# Substitutions in a minibinder against a Fusobacterium DUF452 family protein

The target is a DUF452 family protein from Fusobacterium.

Target sequence: MRWIFFFNGWGMTEDAFPHLSLEQVEVINYPYDIQEIKDLLEHHKNDTLYAVAWSFGAYYFSKLPKEIQNHFHKKIAINGLPETLGSYGILPKMCKFTLENLTPESLRSFYKNMDFHGNISKKFTDIQEELAFFYENYQKPENPFDFAWIGENDRIFSEKKLIRYYEKERVPYQCFFGGHYPFHFFQNFFELLGDTKNDL

Starting binder sequence: SIVPLIFFKFLAPMLFPELADLVEEVYDEAVEEFVDSDEENDRLIKEADAMVESMSDEELRALFDEMKAEMEELLRQQ

Structure prediction before any mutation:
Amino acid sequence: MRWIFFFNGWGMTEDAFPHLSLEQVEVINYPYDIQEIKDLLEHHKNDTLYAVAWSFGAYYFSKLPKEIQNHFHKKIAINGLPETLGSYGILPKMCKFTLENLTPESLRSFYKNMDFHGNISKKFTDIQEELAFFYENYQKPENPFDFAWIGENDRIFSEKKLIRYYEKERVPYQCFFGGHYPFHFFQNFFELLGDTKNDL
Amino acid sequence: SIVPLIFFKFLAPMLFPELADLVEEVYDEAVEEFVDSDEENDRLIKEADAMVESMSDEELRALFDEMKAEMEELLRQQ
Repeated sequence: MRWIFFFNGWGMTEDAFPHLSLEQVEVINYPYDIQEIKDLLEHHKNDTLYAVAWSFGAYYFSKLPKEIQNHFHKKIAINGLPETLGSYGILPKMCKFTLENLTPESLRSFYKNMDFHGNISKKFTDIQEELAFFYENYQKPENPFDFAWIGENDRIFSEKKLIRYYEKERVPYQCFFGGHYPFHFFQNFFELLGDTKNDL
Repeated sequence: SIVPLIFFKFLAPMLFPELADLVEEVYDEAVEEFVDSDEENDRLIKEADAMVESMSDEELRALFDEMKAEMEELLRQQ
């Protein structure tokens, strides 16, 4: 069967998409634990696996051992990139500035501006610590992606910067009418596989 | 120059929700009026990135506070 491993974004859980079916979807959240991922890969050893990585999930997927990445038939980024800190993504000084000024109020503003109107049950301090860990431990990864979705109205990873990145990396991409939170446009996870034909 | 406005456009949504729509509106008007091509817009984005990379933390805070005050004044005038 076809299964999606969805590598979630900063501060997110399954609460981010209550309107989506998780049938044949494994959601991988921070801290993206390697042993837990390996156990899931063994459980799905007879399945055809697709990786879809959203936002900071694209960074963390790119940091996984290549042995893990190679289990996936196709590796897809959405509204994110491997080189999350830098001139193609978020400038390190901008990330630091955001972290130092983050409050519960500014986090609610971040959700509003990414067009996310739900609730996440994580504590603010856990979300803050996740961003701090990302900033303090960031190391530029290699690009593993075969395809990218780019939101035209993404206020976090600008369309122009992502297009420059994926063109430089020679990765096919498609823009879509949406913001950083893509699940108003995409109404099920399997839409993210694009024109992938059935490989029966 | 719209370079400082590019910087503030990316920060205001995260830090000051009451200003985000105004900042987007001001940014869109500036691009429409003063930017003649996609190539020029891309150059200006790279210039904004270079400006931020060259700034100290104190300079970055001061620019942010100045832009915030300017947008708050525009909002009061409406």

All structures and effects on binding described here are computed predictions, not measurements.

## Contacts from the first, third and fourth helices

Should Met14Thr/Val52Leu/Arg61Gln be adopted, the target is predicted to be held about equally tightly. Binder position 14 keeps target Phe110 but loses Thr98, position 52 stays against target Leu91, and position 61 keeps target Phe97 but loses its hydrogen bond to Asn101. The separate effects are unresolved. The starting design remains the template, the best design so far, on which each candidate is built.

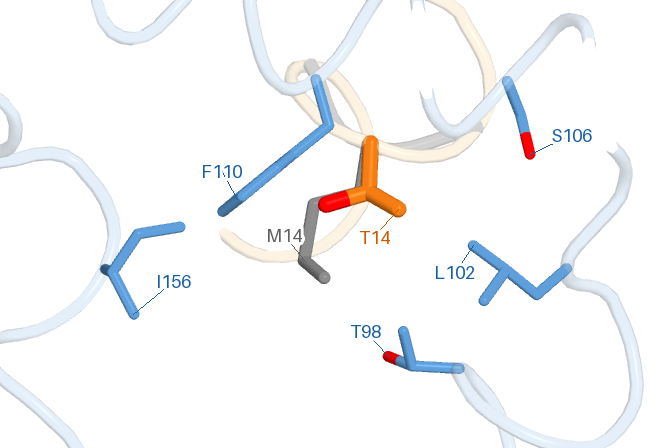
Met14Thr near target Thr98, Phe110 and Ile156, with the old side chain gray, the new one orange and target residues blue. Throughout, dashed lines are the polar contacts of just the one model drawn; the discussion ignores those that don't recur across predictions.

The binder is altered by Asp42Met, and its modelled grip stays much as it was. A salt bridge to target Arg164 becomes packing against the same residue, apparently an even exchange. The template is unchanged.

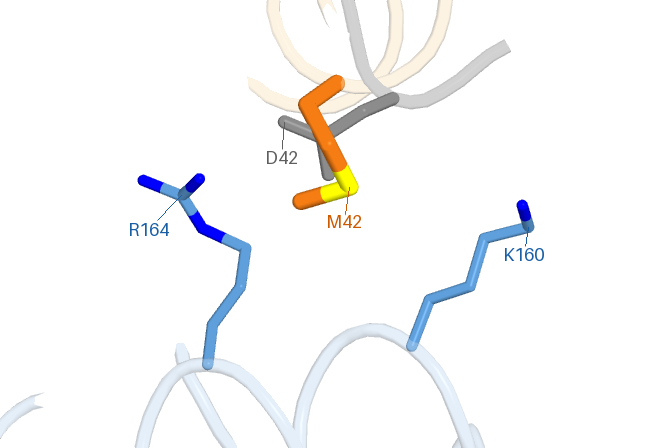
Asp42Met beside target Lys160 and Arg164.

Phe7Asp is expected to leave the binder binding less tightly. The phenylalanine rests on target Met94, whereas the aspartate candidate cannot be placed reliably. A short, charged side chain is probably a poor partner for methionine.

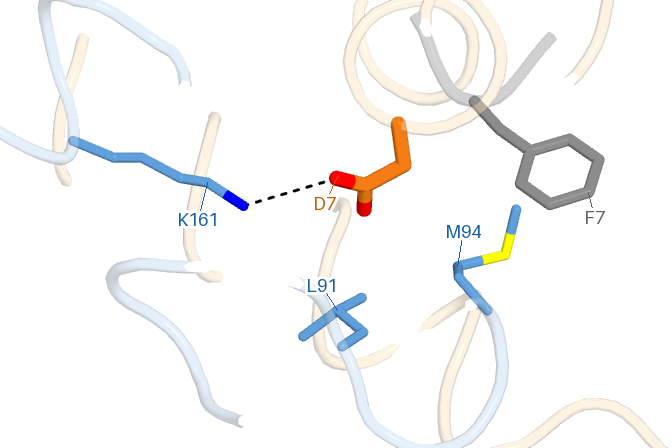
Phe7Asp with target Leu91, Met94 and Lys161.

## The turn after the first helix and the target's Phe97 patch

The Pro17Ser candidate is assessed here, and its computed binding is stronger than the template's. At the start of the binder's second helix, contact shifts from target Ser109 to Lys112. A small polar residue without proline's backbone constraint may suit this polar surface better. Ser17 is carried forward.

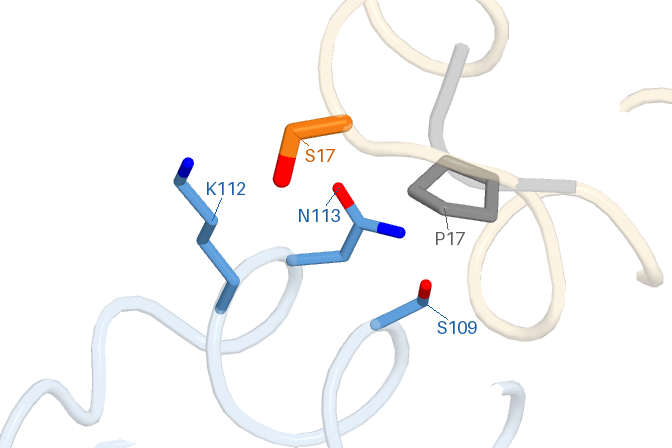
Pro17Ser with target Ser109, Lys112 and Asn113.

The Leu15Tyr candidate is predicted to bind about as strongly as the template. Leucine, at the end of the first helix, only grazes target Ser109 in this model. Tyrosine lies against target Phe97, while binder Leu11 moves from that ring to target Leu91. An aromatic side chain seems tolerated, but is not adopted.

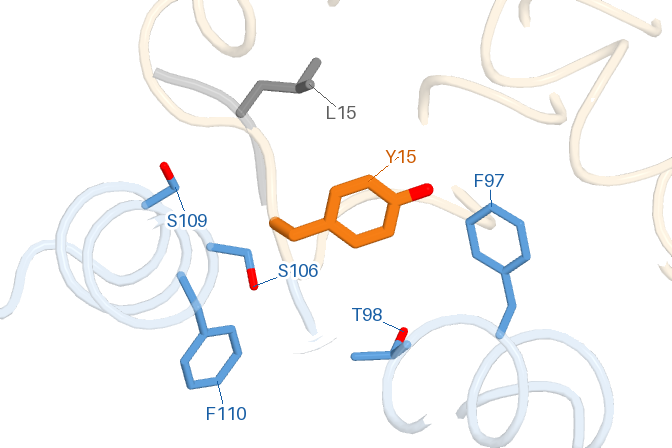
Leu15Tyr near target Phe97, Thr98 and Ser109, with the old binder superposed on the new pose.

With Leu15Pro, the binder is a far weaker predicted hit than the template. Proline touches target Phe97, but binder Leu11 leaves that ring and binder Ser17 loses target Lys112. Lacking a backbone amide hydrogen, proline may distort the helix end and displace its neighbours.

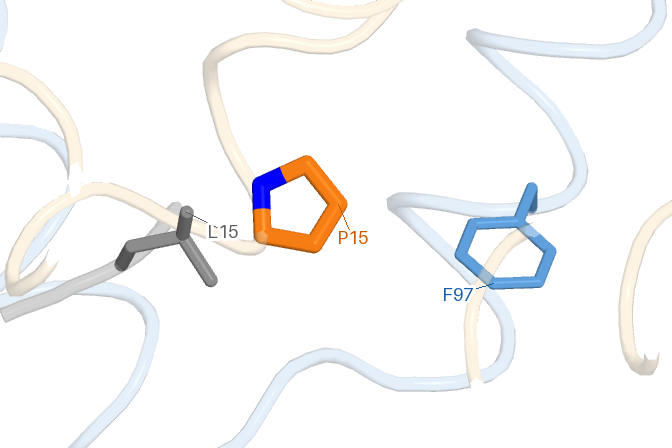
Leu15Pro beside target Phe97, with the old binder superposed on the new pose.

Should Phe64Met be adopted, the target is expected to be held more weakly. Either side chain reaches target Phe97 from the fourth helix, and binder Leu15 and Ser17 even gain contacts, so the contacts alone do not explain the loss. A rigid ring may fit against the target's ring better than flexible methionine does.

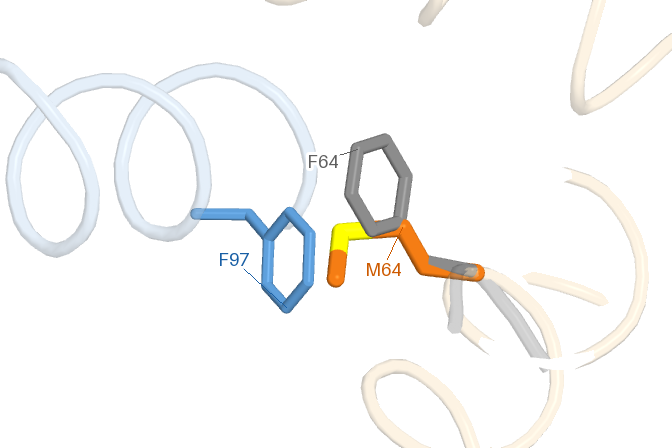
Phe64Met beside target Phe97.

## Around target Lys160, Lys161 and Arg164

The binder, now carrying Ser17, is altered by Asp42Met, and its predicted grip tightens. In this template the third-helix aspartate pairs with target Lys160. Methionine lies along both Lys160 and Arg164, plausibly against their hydrocarbon stems, and binder Met14 gains target Ile90 and Ile156. The same substitution was neutral earlier, so its value appears to depend on context. Met42 joins the template.

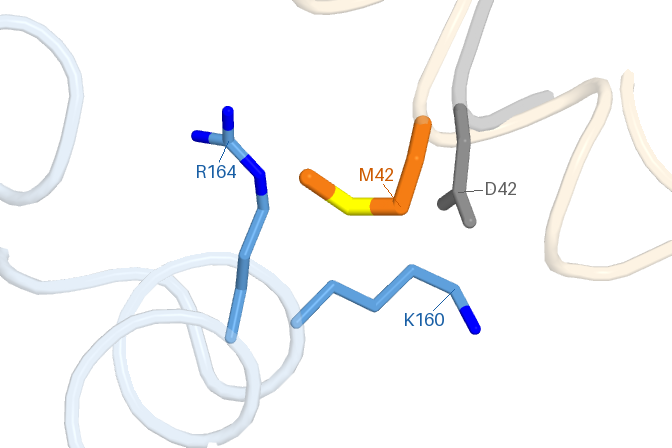
Asp42Met with target Lys160 and Arg164.

By the prediction, Phe10Gln leaves the binder binding far more tightly. The first-helix phenylalanine sits against target Ser158, whereas glutamine contacts target Met94 and hydrogen-bonds to Lys161. The backbone of binder Ala20 also gains a hydrogen bond to target Arg155. A slim polar side chain probably fits this partly polar site better than a bulky ring, and Gln10 is retained.

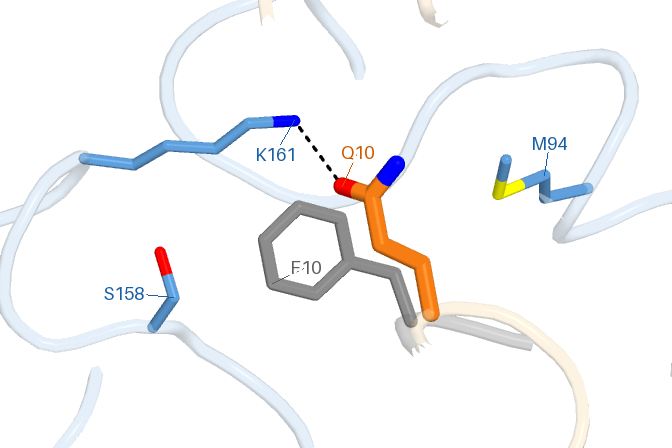
Phe10Gln with target Met94, Ser158 and Lys161.

## The junction of the first and second helices

For the Ser17Pro candidate, modelled binding is far weaker than the template's. Restoring proline replaces a hydrogen bond to target Lys112 with packing against Ser109 and Asn113. Binder Pro13 loses its packing and backbone hydrogen bond with target Asn113, and binder Gln10 loses its bond to target Lys161. This again suggests that proline constrains the junction unfavorably.

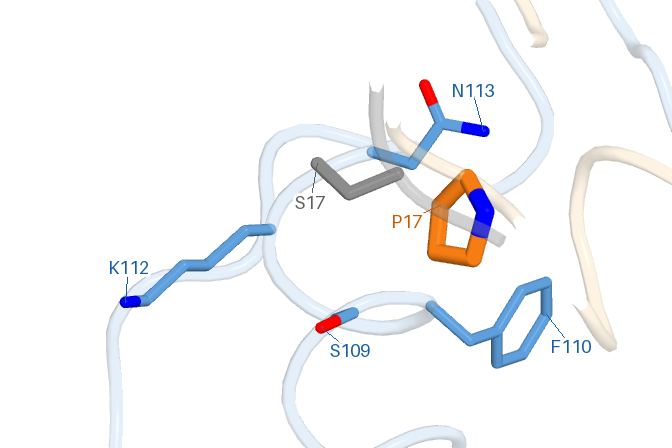
Ser17Pro with target Ser109, Lys112 and Asn113.

The Pro13Asp candidate is expected to bind about as strongly as the template. Aspartate keeps the backbone hydrogen bond to target Asn113 and adds a salt bridge to Arg155. Packing against Asn113 is lost, as is the bond from binder Gln10 to target Lys161. These changes may offset one another, and the binder keeps Pro13.

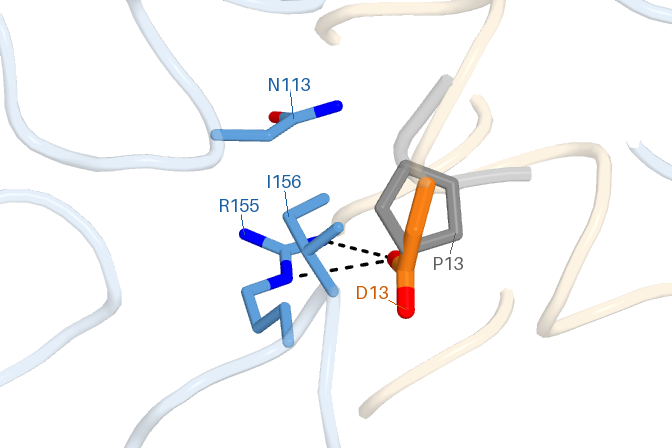
Pro13Asp with target Asn113, Arg155 and Ile156.

With Leu15Asn, the binder is a far weaker computed hit. Leucine rests on target Phe97 in the current template, while asparagine merely brushes target Asn101, Ser106 and Ser109. Binder Phe16 also loses its bond to target Asn113, and binder Ala20 and Glu24 lose theirs to target Arg155. A hydrophobic anchor here may help seat the whole junction.

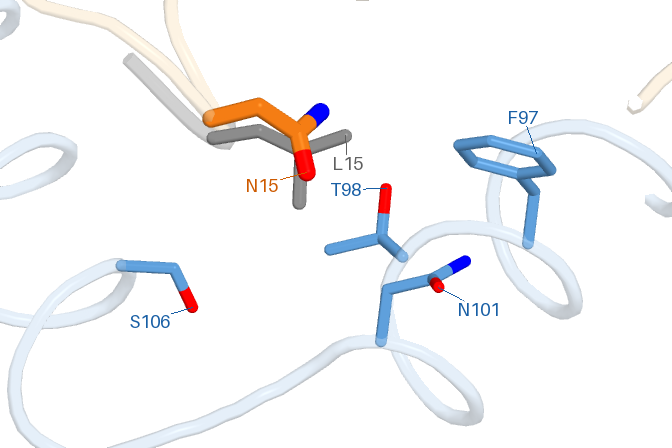
Leu15Asn with target Phe97, Asn101 and Ser106.

Should Ala12Ser be adopted, the predicted hold on the target is essentially unchanged. Both first-helix side chains scarcely reach target Asn113, so the added hydroxyl seems to have little to engage. The template keeps alanine.

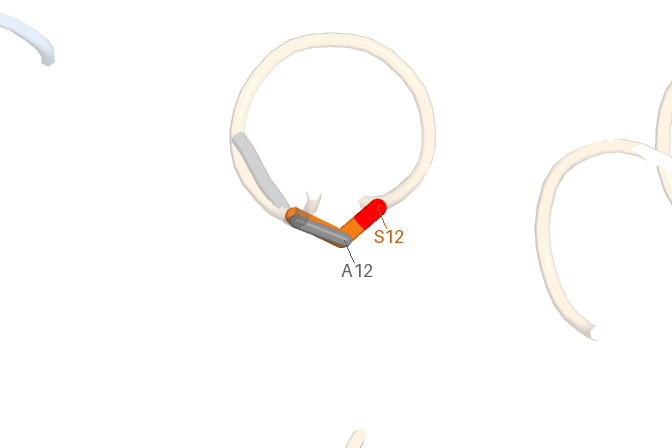
Ala12Ser, with no target residue near enough to be drawn.

The binder is altered by Leu15Lys, and its modelled grip loosens greatly. Leucine contacts target Phe97, but no dependable bound arrangement emerges for lysine. Its charge is presumably unwelcome beside the ring, consistent with the result for polar asparagine.

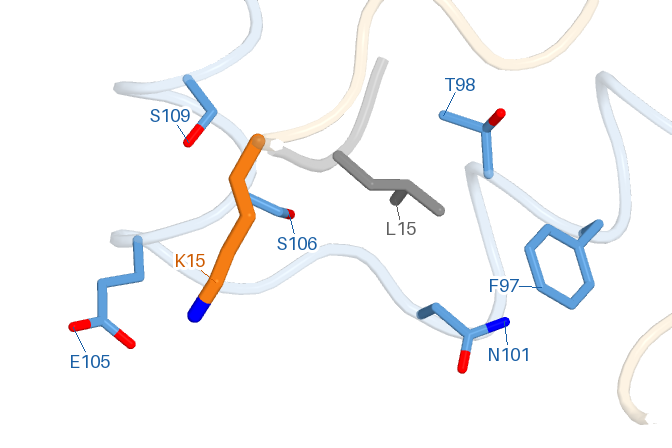
Leu15Lys with target Phe97, Thr98, Asn101 and Glu105.

## Charged and polar edges of the site

Phe7Ile/Asn41Glu/Lys46Asp is predicted to leave the binder binding more tightly. Binder Ile7 preserves the nonpolar contact with target Met94. On the third helix, Glu41 forms a salt bridge with target Lys160, which asparagine hardly reached, and Asp46 pairs with target Arg164, where lysine had placed like charges together.

Better charge matching is a likely explanation, although no substitution is tested alone. The gain comes despite loss of the hydrogen bond from binder Gln10 to target Lys161, suggesting that this bond is dispensable. All three substitutions enter the template.

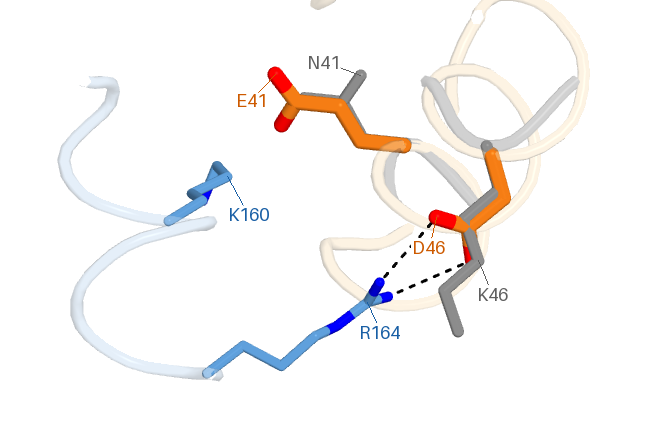
Asn41Glu/Lys46Asp with target Lys160 and Arg164.

The Arg61Tyr candidate is assessed here, and its computed binding is weaker than the template's. This fourth-helix position keeps its contact with target Phe97 and its hydrogen bond to Asn101, and adds a bond to Glu100. Elsewhere, binder Phe16 loses its backbone bond to target Asn113 while other contacts appear. The contacts do not clearly account for the decline, and binder Arg61 stays.

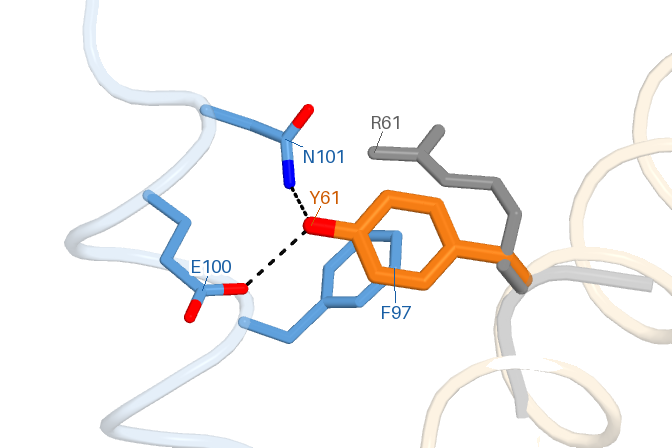
Arg61Tyr with target Phe97, Glu100 and Asn101.

The Asp21Tyr/Glu24Tyr/Met42Glu candidate is expected to bind less strongly. Both second-helix tyrosines lie against target Arg155, but the salt bridge from binder Asp21 is gone. Binder Glu42, despite its complementary charge, makes only marginal contact with target Lys160 and Arg164, where methionine packed. Either loss could contribute.

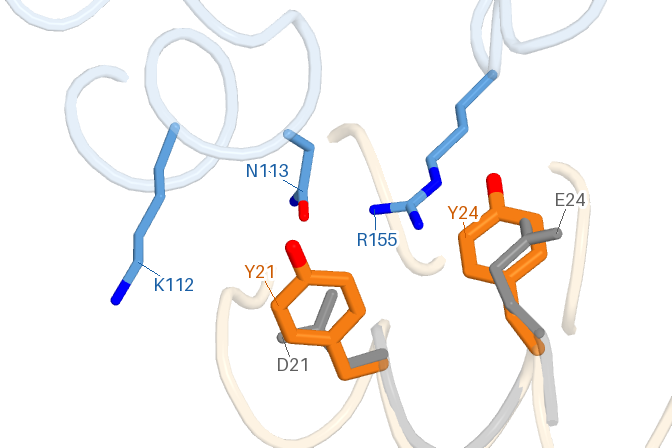
Asp21Tyr/Glu24Tyr with target Lys112, Asn113 and Arg155.

## The interface as a whole

The best design carries Phe7Ile/Phe10Gln/Pro17Ser/Asn41Glu/Asp42Met/Lys46Asp. It is predicted to bind far more strongly than the starting design, through a confidently modelled interface.

Final binder sequence: SIVPLIIFKQLAPMLFSELADLVEEVYDEAVEEFVDSDEEEMRLIDEADAMVESMSDEELRALFDEMKAEMEELLRQQ

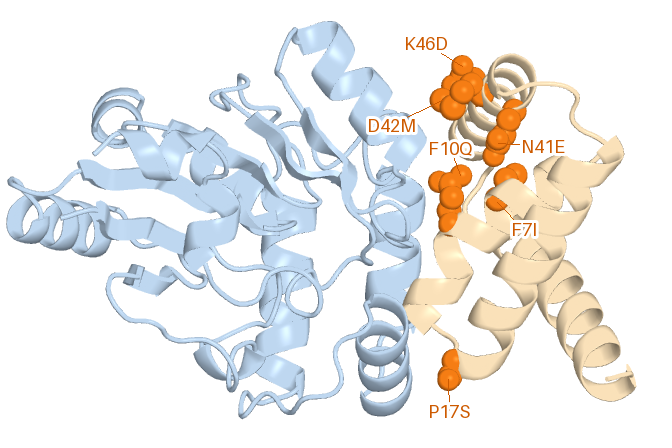
The final complex, with the target pale blue, the binder pale orange and side chains that differ from the start as orange spheres.

The predictions favor a nonpolar center, with binder Ile7, Leu11, Met14, Leu15, Val52, Leu60 and Phe64 covering target Leu91, Met94, Phe97 and Phe110. Binder position 15 accepts leucine or tyrosine, and position 64 prefers phenylalanine to methionine. Nearby, they favor polar Gln10 and Ser17 on the binder, Arg61 facing target Asn101, and backbone hydrogen bonds to target Asn113 and Lys93.

The target's basic residues are met mostly by acids: binder Asp21 pairs with Arg155, Asp38 and Glu41 with Lys160, Asp46 with Arg164, Asp49 with Lys161, and Asp57 with Lys96. Binder position 42 is the exception, where methionine packing is favored in the later templates.

On the binder, the predictions argue against proline at 15 or 17, asparagine or lysine at 15, aspartate at 7, phenylalanine at 10 and tyrosine at 61, and less certainly against a positive charge at 46.